# Fitting a nanobody to a calcium-binding protein from Arsenophonus

The site on this Arsenophonus calcium-binding protein poses a mixed chemical problem. Its strands expose isoleucine, leucine and tyrosine among small polar groups, while the adjoining loops carry aspartate, asparagine and lysine. A binder must cover the nonpolar surface without leaving buried polar groups unpaired. All structures and outcomes described here are computed, not measured.

Target: MSETGKIIIVGDGNDIITAKNGDNMVVDGNGNDIISFGDGNDIIISTQGNNIIDAGKGNNVLAINHGTGDINVLLNEGNNKIFIQGLGGSAVFDYPDNDLVISSRNNNNKITIYD

Starting nanobody: EVQLVESGGGLVQPGGSLRLSCAASGVTYSNNLMGWFRQAPGKGREFVATHFIYKGRRRTNYADSVKGRFTISRDNAGNSVYLQMNSLRAEDTAVYYCLFLRFGGDGGEDPEHYWGQGTQVTVSS

In silico complex, binder last:
């Protein structure tokens, strides 16, 4: 389903969401999810699992939980705000190929931000 | 429009190997994801492996249940994706579906995803 200004709440499981251009909000459950936004100012709240999140163009807000899997965040043009929970006090940052890789010393799962 | 054709399924004994192929036509997008999902009888479609290309980066992801046994790869041209399945187990029995997903922001078009028709993998002694 694709409509401008949608709120999409996804349960647990492995979901694929492609959202039309416009301002959308996705609340993602646990599981291995692939979420791709079009242009617009989008909001995603992402939980546990291996996730691929394409923010698209525009001013996006992403709330990401560092936990049970690897998360890949694909950024495009615009001002993006990324809030990361679950890193604790031992966050580790690396910048291979001008991407930002975030992990912690007690959790090897990675958040990679591609710009 | 993108069209996907899977091949390579079949019957194999536990511990054996298969290689799945998926050929995409109509691919004109530089930023995309291809991958494999599977569906066993009576279950939902589950993630197996993905390969994405984004601004020149090529990255793979695997479900925990297949890590170390399955390898996803992609043709240099980027129009085909492959799944090498080793050390097959009975629980790998499923119809395997190819996925193509176009990421957003490419030419202002909406992101979209497409499924293939599926190829049956049966692991049985």
């Amino acid at each position: 389903m694709s409509e401008t200004g949608k709120i999409i709440i996804v349960g647990d499981g492995n979901d694929i969401i492609t959202a039309k251009n416009g301002d959308n909000m996705v609340v993602d459950g646990n599981g291995n999810d692939i979420i791709s936004f079009g242009d617009g100012n989008d909001i995603i709240i992402s939980t546990q699992g291996n996730n691929i999140i394409d923010a698209g163009k525009g001013n996006n807000v992403l709330a990401i939980n560092h936990g049970t899997g690897d998360i890949n965040v694909l950024l495009n043009e615009g001002n993006n705000k990324i809030f990361i929970q679950g890193l604790g006090g031992s966050a580790v940052f690396d910048y291979p190929d001008n991407d930002l890789v975030i992990s912690s010393r007690n959790n090897n799962n990675k958040i990679t931000i591609y710009d | 429009e993108v069209q996907l054709v899977e091949s390579g399924g079949g019957l194999v004994q536990p511990g054996g190997s298969l290689r799945l192929s998926c050929a995409a036509s109509g691919v004109t997008y530089s930023n995309n994801l291809m991958g494999w999902f599977r569906q066993a009888p009576g279950k939902g479609r589950e993630f197996v492996a993905t390969h994405f290309i984004y601004k020149g980066r090529r990255r793979t992801n695997y479900a925990d249940s297949v890590k170390g046994r399955f390898t996803i790869s992609r043709d240099n041209a980027g129009n085909s994706v492959y799944l090498q399945m080793n050390s097959l187990r009975a629980e790998d029995t499923a119809v395997y579906y190819c996925l193509f997903l176009r990421f957003g922001g490419d030419g202002g078009e909406d992101p979209e995803h497409y499924w293939g028709q599926g190829t049956q993998v049966t692991v049985s002694s």

Numbering is sequential along each chain, not by an antibody scheme. Mutations and residues are the binder's unless assigned to the target.

Initially, CDR2 lies over target Leu74 and Tyr114, CDR3 spans target Thr18, Asn21, Ser36 and Asp54, and framework aromatics cover target Ile16. Each round mutates the parent, the best design so far.

## Round 1: Y54Q, L99F, R102Q, F103L

For the Y54Q/L99F/R102Q/F103L variant, predicted affinity declines sharply. In the parent, Tyr54 and Phe103 both rest against target Leu74, and Leu99 meets target Ile16. Removing those rings may uncover the nonpolar patch, but the variant cannot be placed reliably enough to tell. The starting design remains the parent.

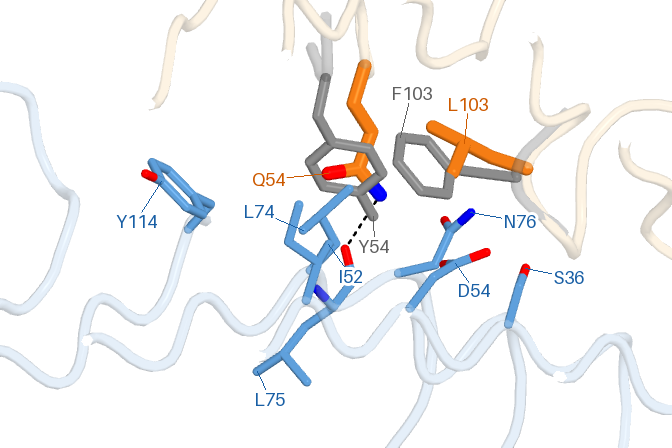
Y54Q and F103L near target Ile52, Leu74 and Tyr114, with old side chains gray, new ones orange and target residues blue. Each close-up shows one of several predicted models, with close polar atoms joined by dashes; the text goes by what most predictions agree on, which may be fewer bonds.

## Round 2: T50V, F52L, R102K, F103W

Carrying T50V, F52L, R102K and F103W, the binder is predicted to bind worse than the parent. Leu52 keeps target Ile52 and Tyr114 but loses target Asn72 and Leu74. Trp103 extends to target Ile34 and Ser36, while positions 50 and 102 stay peripheral. The added bulk apparently fails to offset the lost coverage, and the set is dropped.

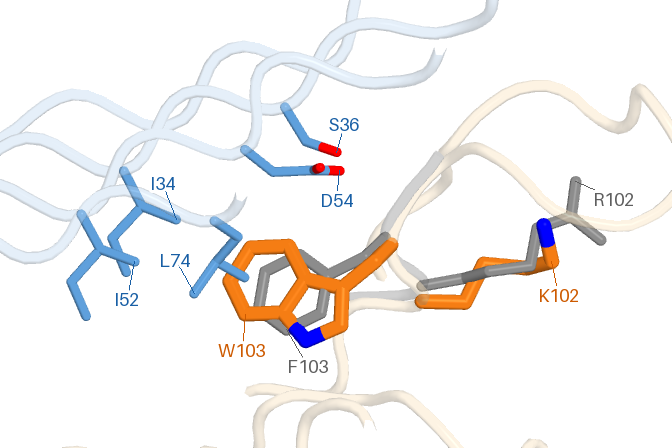
F103W and R102K near target Ile34, Ser36 and Asp54.

## Round 3: Y54F, L101N, E109R, D110E

The binder with Y54F, L101N, E109R and D110E is a stronger predicted hit and becomes the parent. Phe54 still covers target Leu74 and Tyr114, giving up tyrosine's hydrogen bond to the backbone of target Leu75. Asn101 trades packing against target Thr18 for a hydrogen bond to target Ser36, plausibly a better match for this hydroxyl-bearing surface.

Glu110 stays against target Lys20 and Asn21, and Arg109 has no lasting contact. Elsewhere, Phe103 leaves target Ile52 and Gly104 loses its bond to target Ser36. No single mutation can take the credit.

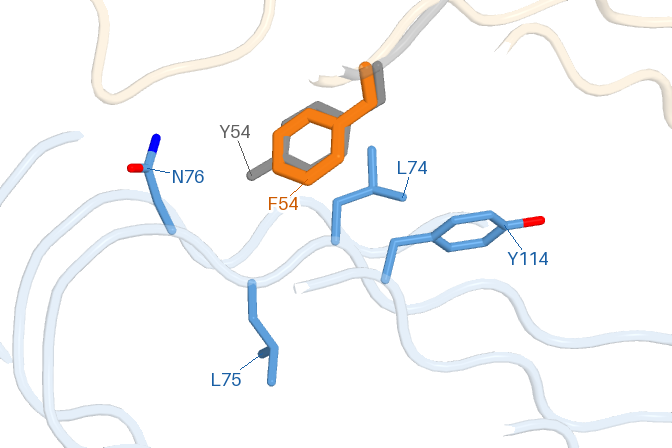
Y54F beside target Leu74, Leu75 and Tyr114.

## Round 4: L33W, F54W

The L33W/F54W variant is expected to lose much of its affinity. Trp33 adds contact with target Ile52, and Trp54 with target Leu75. However, Phe52 leaves target Leu74, Phe37 leaves target Ile34, and Lys55 loses its bond to the backbone of target Leu75. The large indoles may displace well-seated neighbors, and neither is kept.

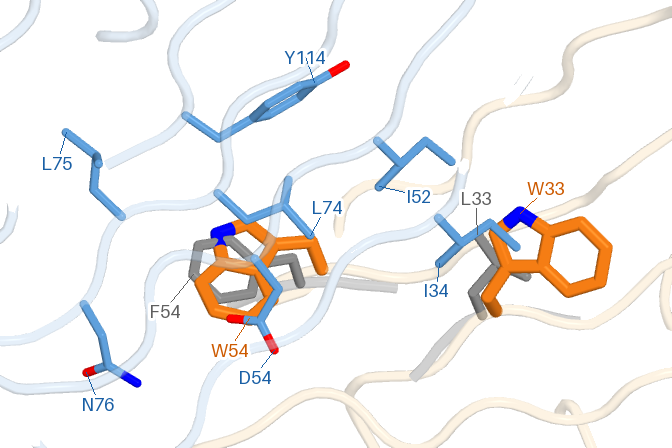
F54W and L33W near target Ile34, Ile52, Leu74 and Tyr114.

## Round 5: R102H, P111Y

With R102H and P111Y in place, the binder is predicted to underperform the parent. Pro111 nestles against target Thr18, Ser36, Phe37 and Gly38. Tyrosine retains only the last, adding a hydrogen bond to target Asp39, while His102 stays marginal. Nearby bonds to target Asn21 disappear, suggesting that proline's rigid ring also shapes the loop. The parent stands.

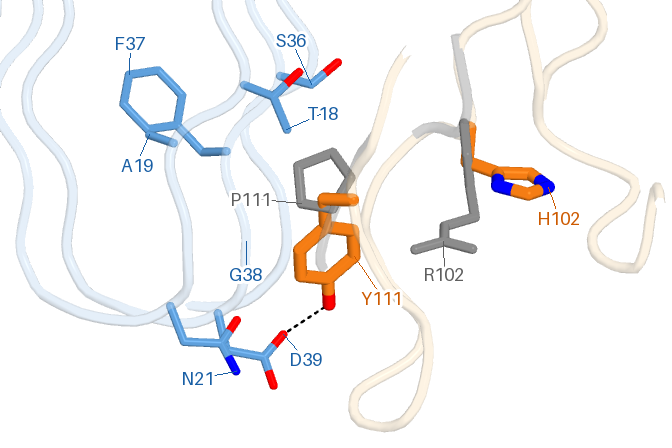
P111Y and R102H near target Thr18, Ser36, Gly38 and Asp39.

## Round 6: F54T, G105Y

Relative to the parent, F54T with G105Y is predicted to bind far worse. Thr54 reaches target Leu74 but not target Tyr114, which Arg57 also leaves. Tyr105 gains packing on target Leu74, Leu75 and Asn76, and its backbone bonds to target Asp54 and Asn76. Lost aromatic coverage or lost glycine flexibility may outweigh these gains. Both mutations are discarded.

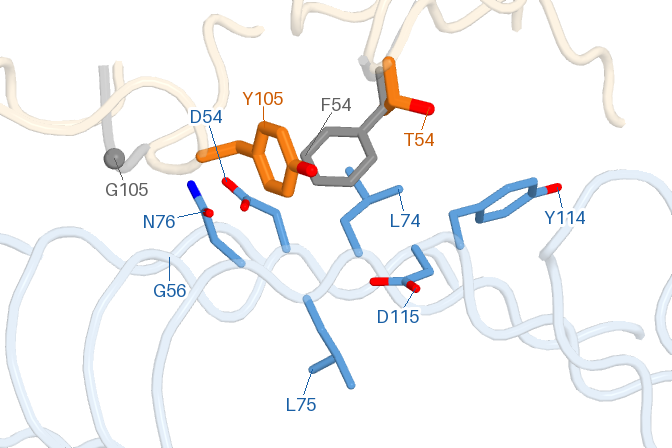
G105Y and F54T near target Asp54, Leu74, Asn76 and Tyr114.

## Round 7: K55R, R59H, L99V, G105S

For the K55R/R59H/L99V/G105S variant, computed affinity declines, so the parent is unchanged. Arg55 exchanges the bond to the backbone of target Leu75 for a salt bridge with target Asp115. Ser105 bonds to target Asp39 and Lys57, while His59 and Val99 keep their predecessors' partners. Exposed polar bonds compete with water, and may not repay Arg57 leaving target Tyr114 and Gly108 leaving target Asn21.

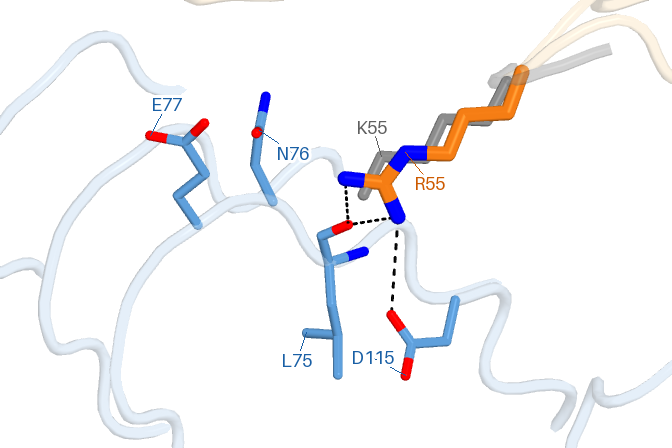
K55R near target Leu75 and Asp115.

## Round 8: L33Y, R57P, G104R, P111F

Carrying L33Y, R57P, G104R and P111F, the binder is modelled as binding far worse, with no dependable placement. Proline cannot reproduce the salt bridge from Arg57 to target Asp99. Larger side chains may also crowd the places where Leu33, Gly104 and Pro111 meet target Ile34, Asp54 and Phe37, respectively. None is carried forward.

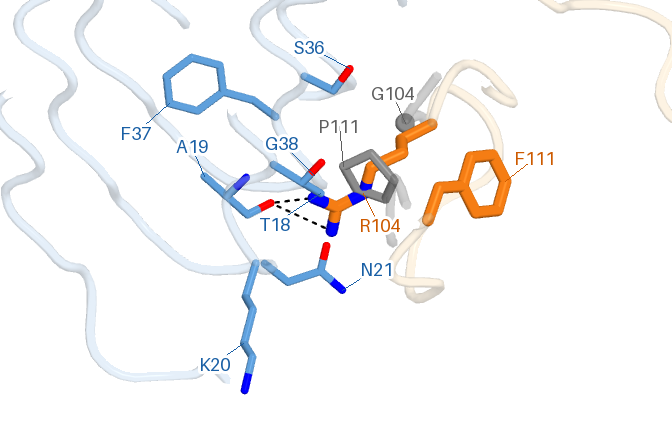
G104R and P111F with target Thr18, Asn21, Ser36 and Phe37.

## Round 9: F52L, G108A

The binder with F52L and G108A is a weaker predicted hit and is set aside. Phe52 spans target Asn72, Leu74 and Tyr114, whereas leucine meets only target Ile52. As in round 2, a branched side chain seems to cover less than a flat ring. Ala108 also loses the backbone bond to target Asn21, so either mutation could be responsible.

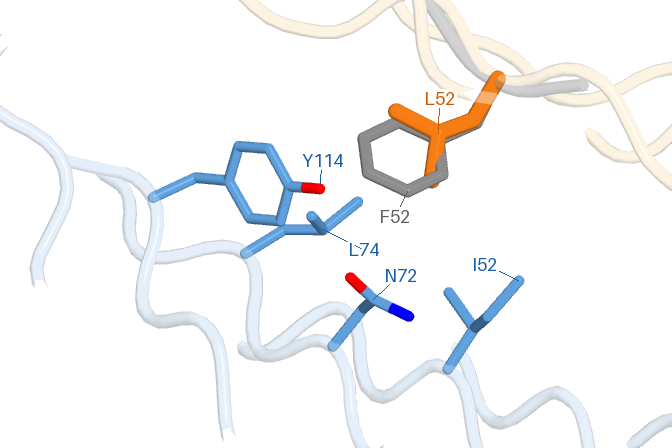
F52L among target Ile52, Asn72, Leu74 and Tyr114.

## Round 10: F54Y, L99F

The F54Y/L99F variant is expected to lose affinity. Tyr54 recovers its hydrogen bond to the backbone of target Leu75, and Phe99 reaches target Ile34 as well as target Ile16. These added contacts do not explain the decline. Stripping water from the hydroxyl or accommodating the extra ring may carry a cost. The parent is retained.

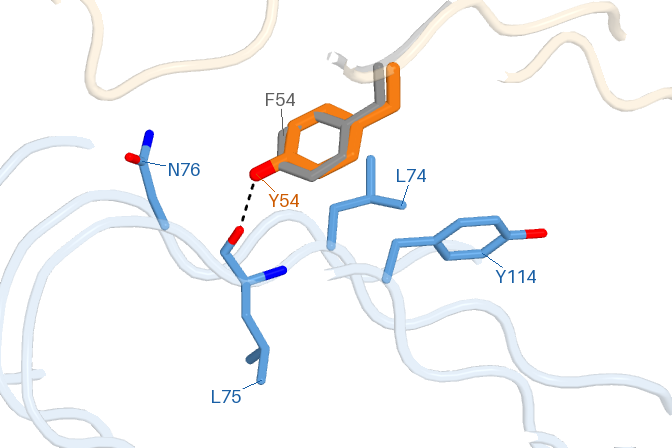
F54Y beside target Leu74, Leu75 and Tyr114.

## Round 11: K55Y, H113L

With K55Y and H113L in place, the binder falls far below the parent in predicted binding. Tyr55 keeps the bond to target Leu75 and adds packing on target Leu74, Tyr114 and Asp115. Leu113 retains target Ile16 but loses histidine's packing and hydrogen bond with target Thr18, while Leu99 leaves target Ile16. Loosening this patch may dominate the result, and the pair is rejected.

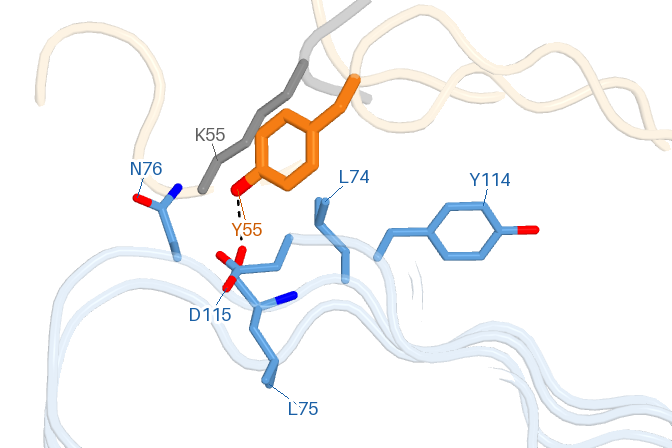
K55Y near target Leu74, Leu75, Tyr114 and Asp115.

## Round 12: F52S, F54L, N101Y, E112S

Relative to the parent, F52S/F54L/N101Y/E112S is computed to bind far worse. Ser52 only grazes target Ile52, and Leu54 shifts from target Leu74 toward target Ile52 and Asn72. Tyr101 adds packing on target Ile16, Ile34 and Ser36, while Ser112 stays at the margin. Removing both CDR2 rings probably costs more than the tyrosine returns. The parent stays.

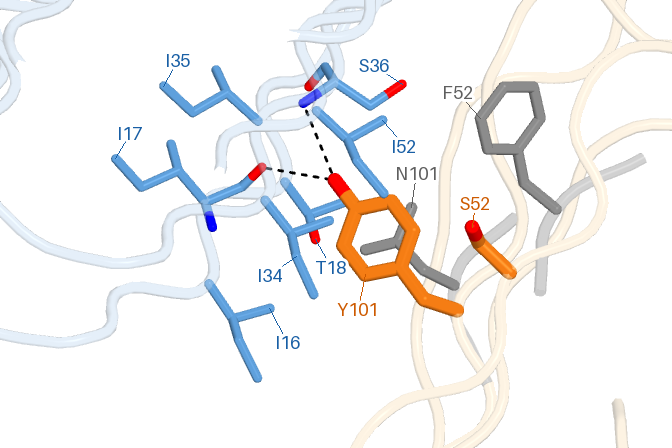
N101Y and F52S near target Ile16, Ile34, Ser36 and Ile52.

## Round 13: F52N, R102I

For the F52N/R102I variant, predicted affinity falls steeply, and neither mutation is kept. Asn52 merely brushes the surface where phenylalanine covers target Asn72, Leu74 and Tyr114, and a small amide seems ill suited to that largely nonpolar patch. Position 102 has little contact before or after, but CDR3 bonds to target Asn21 vanish, so Ile102 may act indirectly.

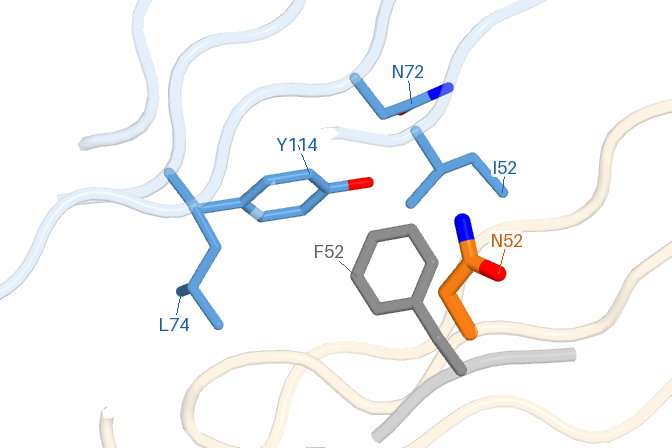
F52N among target Ile52, Asn72, Leu74 and Tyr114.

## Round 14: R59K, G108S

Carrying R59K and G108S, the binder is predicted to bind better and becomes the parent. Arg59 lies against target Tyr114, whereas Lys59 only skims it and target Asn72. Ser108 preserves glycine's backbone bond to target Asn21. The contacts at these positions do not explain the gain, although serine might steady the loop or lysine ease crowding.

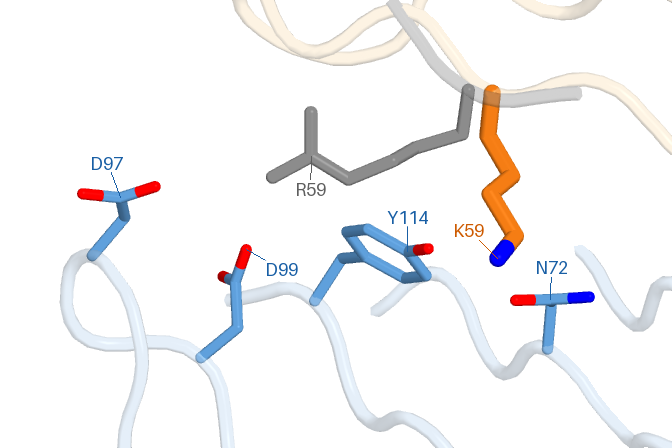
R59K near target Asn72, Asp99 and Tyr114.

## Round 15: Y29L, R57D, G105N, P111G

The binder with Y29L, R57D, G105N and P111G is a much weaker predicted hit, and its position on the target is uncertain. Aspartate puts a negative charge where Arg57 pairs with target Asp99, inviting repulsion, while glycine removes the Pro111 ring and its rigidity. Tyr29 and Gly105 are peripheral in the parent and seem less likely causes. The set is dropped.

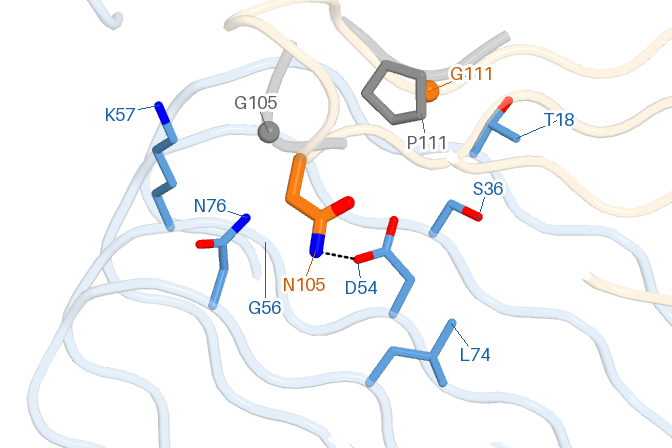
P111G and G105N with target Thr18, Ser36, Lys57 and Asn76.

## Round 16: N101Q, G104Y

The N101Q/G104Y variant is expected to lose considerable affinity and is not adopted. Gln101 keeps the bond to target Ser36 and reaches target Ile34. Tyr104 keeps the backbone bond to target Asp54 and adds contacts including target Asp39, Lys57 and Asn76. Yet Phe54, Arg57 and Ser108 lose their links to target Leu75, Asp115 and Asn21, respectively, suggesting that the extra bulk unseats both loops.

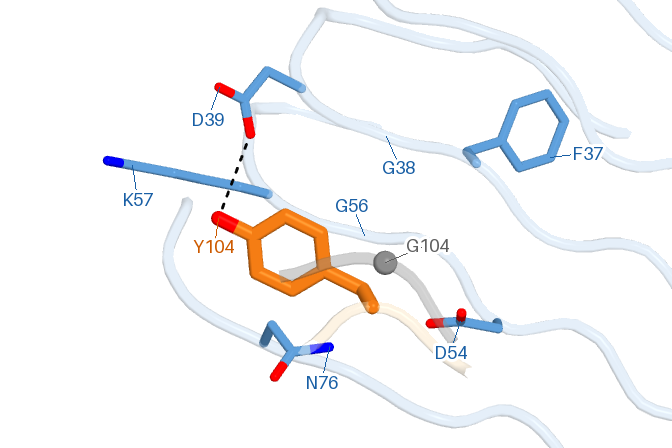
G104Y near target Asp39, Asp54, Lys57 and Asn76.

## Round 17: Y29W, K55R, R57W, K59R

With Y29W, K55R, R57W and K59R in place, the binder is predicted to trail the parent badly, and no trustworthy complex emerges. In the parent, Tyr29 and Lys59 are marginal, Lys55 bonds to target Leu75, and Arg57 engages target Asp99, Tyr114 and Asp115. Tryptophan offers surface but no charge, so a missing salt bridge is a plausible contributor. The parent stands.

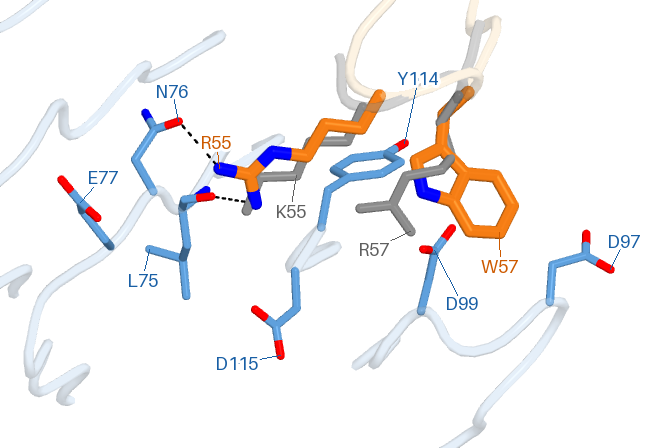
R57W and K55R with target Leu75, Asp99, Tyr114 and Asp115.

## Round 18: F52Q, N101Q, P111L, H113M

Relative to the parent, F52Q/N101Q/P111L/H113M is predicted to bind far worse and is discarded. Its contacts cannot be assigned with confidence. The mutations remove rings that cover target Leu74 (Phe52), target Phe37 (Pro111) and target Thr18 (His113), and lengthen the amide facing target Ser36. Several parts of the interface probably weaken together.

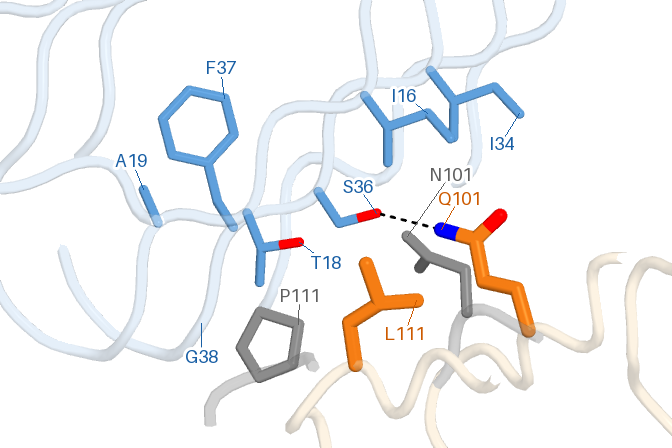
P111L and N101Q with target Thr18, Ile34, Ser36 and Phe37.

## Round 19: R57F, P111L

For the R57F/P111L variant, computed affinity drops sharply, and the binding arrangement is unresolved. Phenylalanine cannot replace arginine's charge pairing with target Asp99, and leucine lacks proline's compact ring beside target Ser36 and Phe37. Nonpolar bulk appears an inadequate substitute at one or both positions, and the parent is kept.

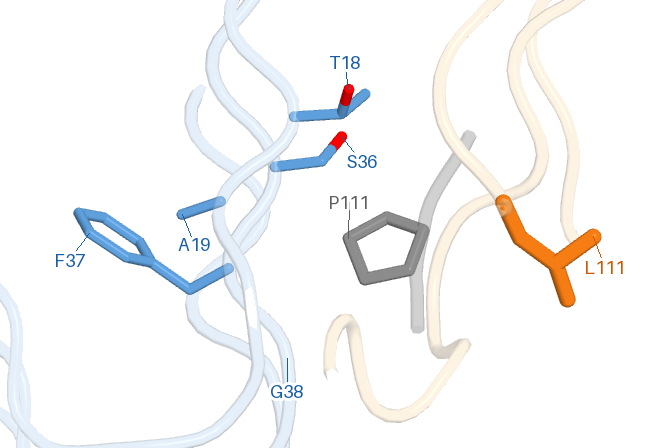
P111L near target Thr18, Ser36, Phe37 and Gly38, with the variant laid onto the parent's pose.

## The resulting design

The best design comes from round 14, combining R59K and G108S with Y54F, L101N, E109R and D110E from round 3. It is predicted to bind better than the start. Its interface, modelled with moderate confidence, includes a salt bridge from Glu110 to target Lys20.

Final nanobody: EVQLVESGGGLVQPGGSLRLSCAASGVTYSNNLMGWFRQAPGKGREFVATHFIFKGRRKTNYADSVKGRFTISRDNAGNSVYLQMNSLRAEDTAVYYCLFNRFGGDGSREPEHYWGQGTQVTVSS

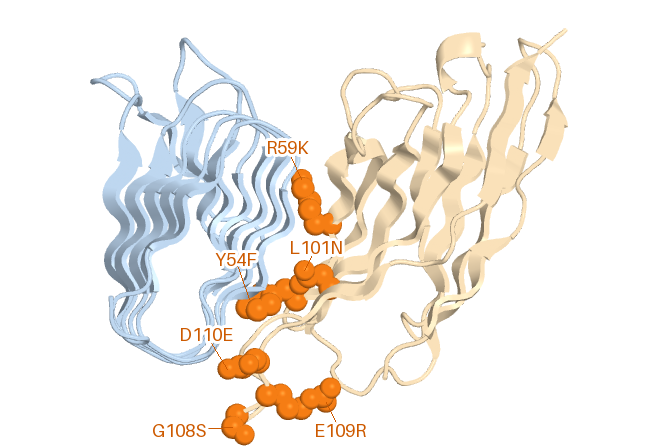
The final complex, with the target pale blue, the binder pale orange and side chains that differ from the start as orange spheres.

## What this target wants from a binder

Because every round combines mutations, preferences at single positions are inferences. In CDR2, the predictions favor phenylalanines at 52 and 54 over target Leu74 and Tyr114, lysine at 55 for the backbone of target Leu75, and arginine at 57 opposite target Asp99.

In CDR3, they favor a short amide at 101 for target Ser36, phenylalanine at 103 for target Leu74, and glycines at 104 and 105. Serine at 108 and an acidic side chain at 110 suit the loop bearing target Lys20 and Asn21, while Pro111 and His113 cover target Thr18. Leu33, Leu99 and the framework aromatics complete the packing around target Ile16 and Ile34.

The predictions disfavor small or polar replacements at 52, non-aromatic or oversized ones at 54, added bulk at 33, 104 or 105, and removal of Arg57 or Pro111. Extra contacts alone are a poor guide, since variants that gain them often lose established ones elsewhere and are predicted to bind worse.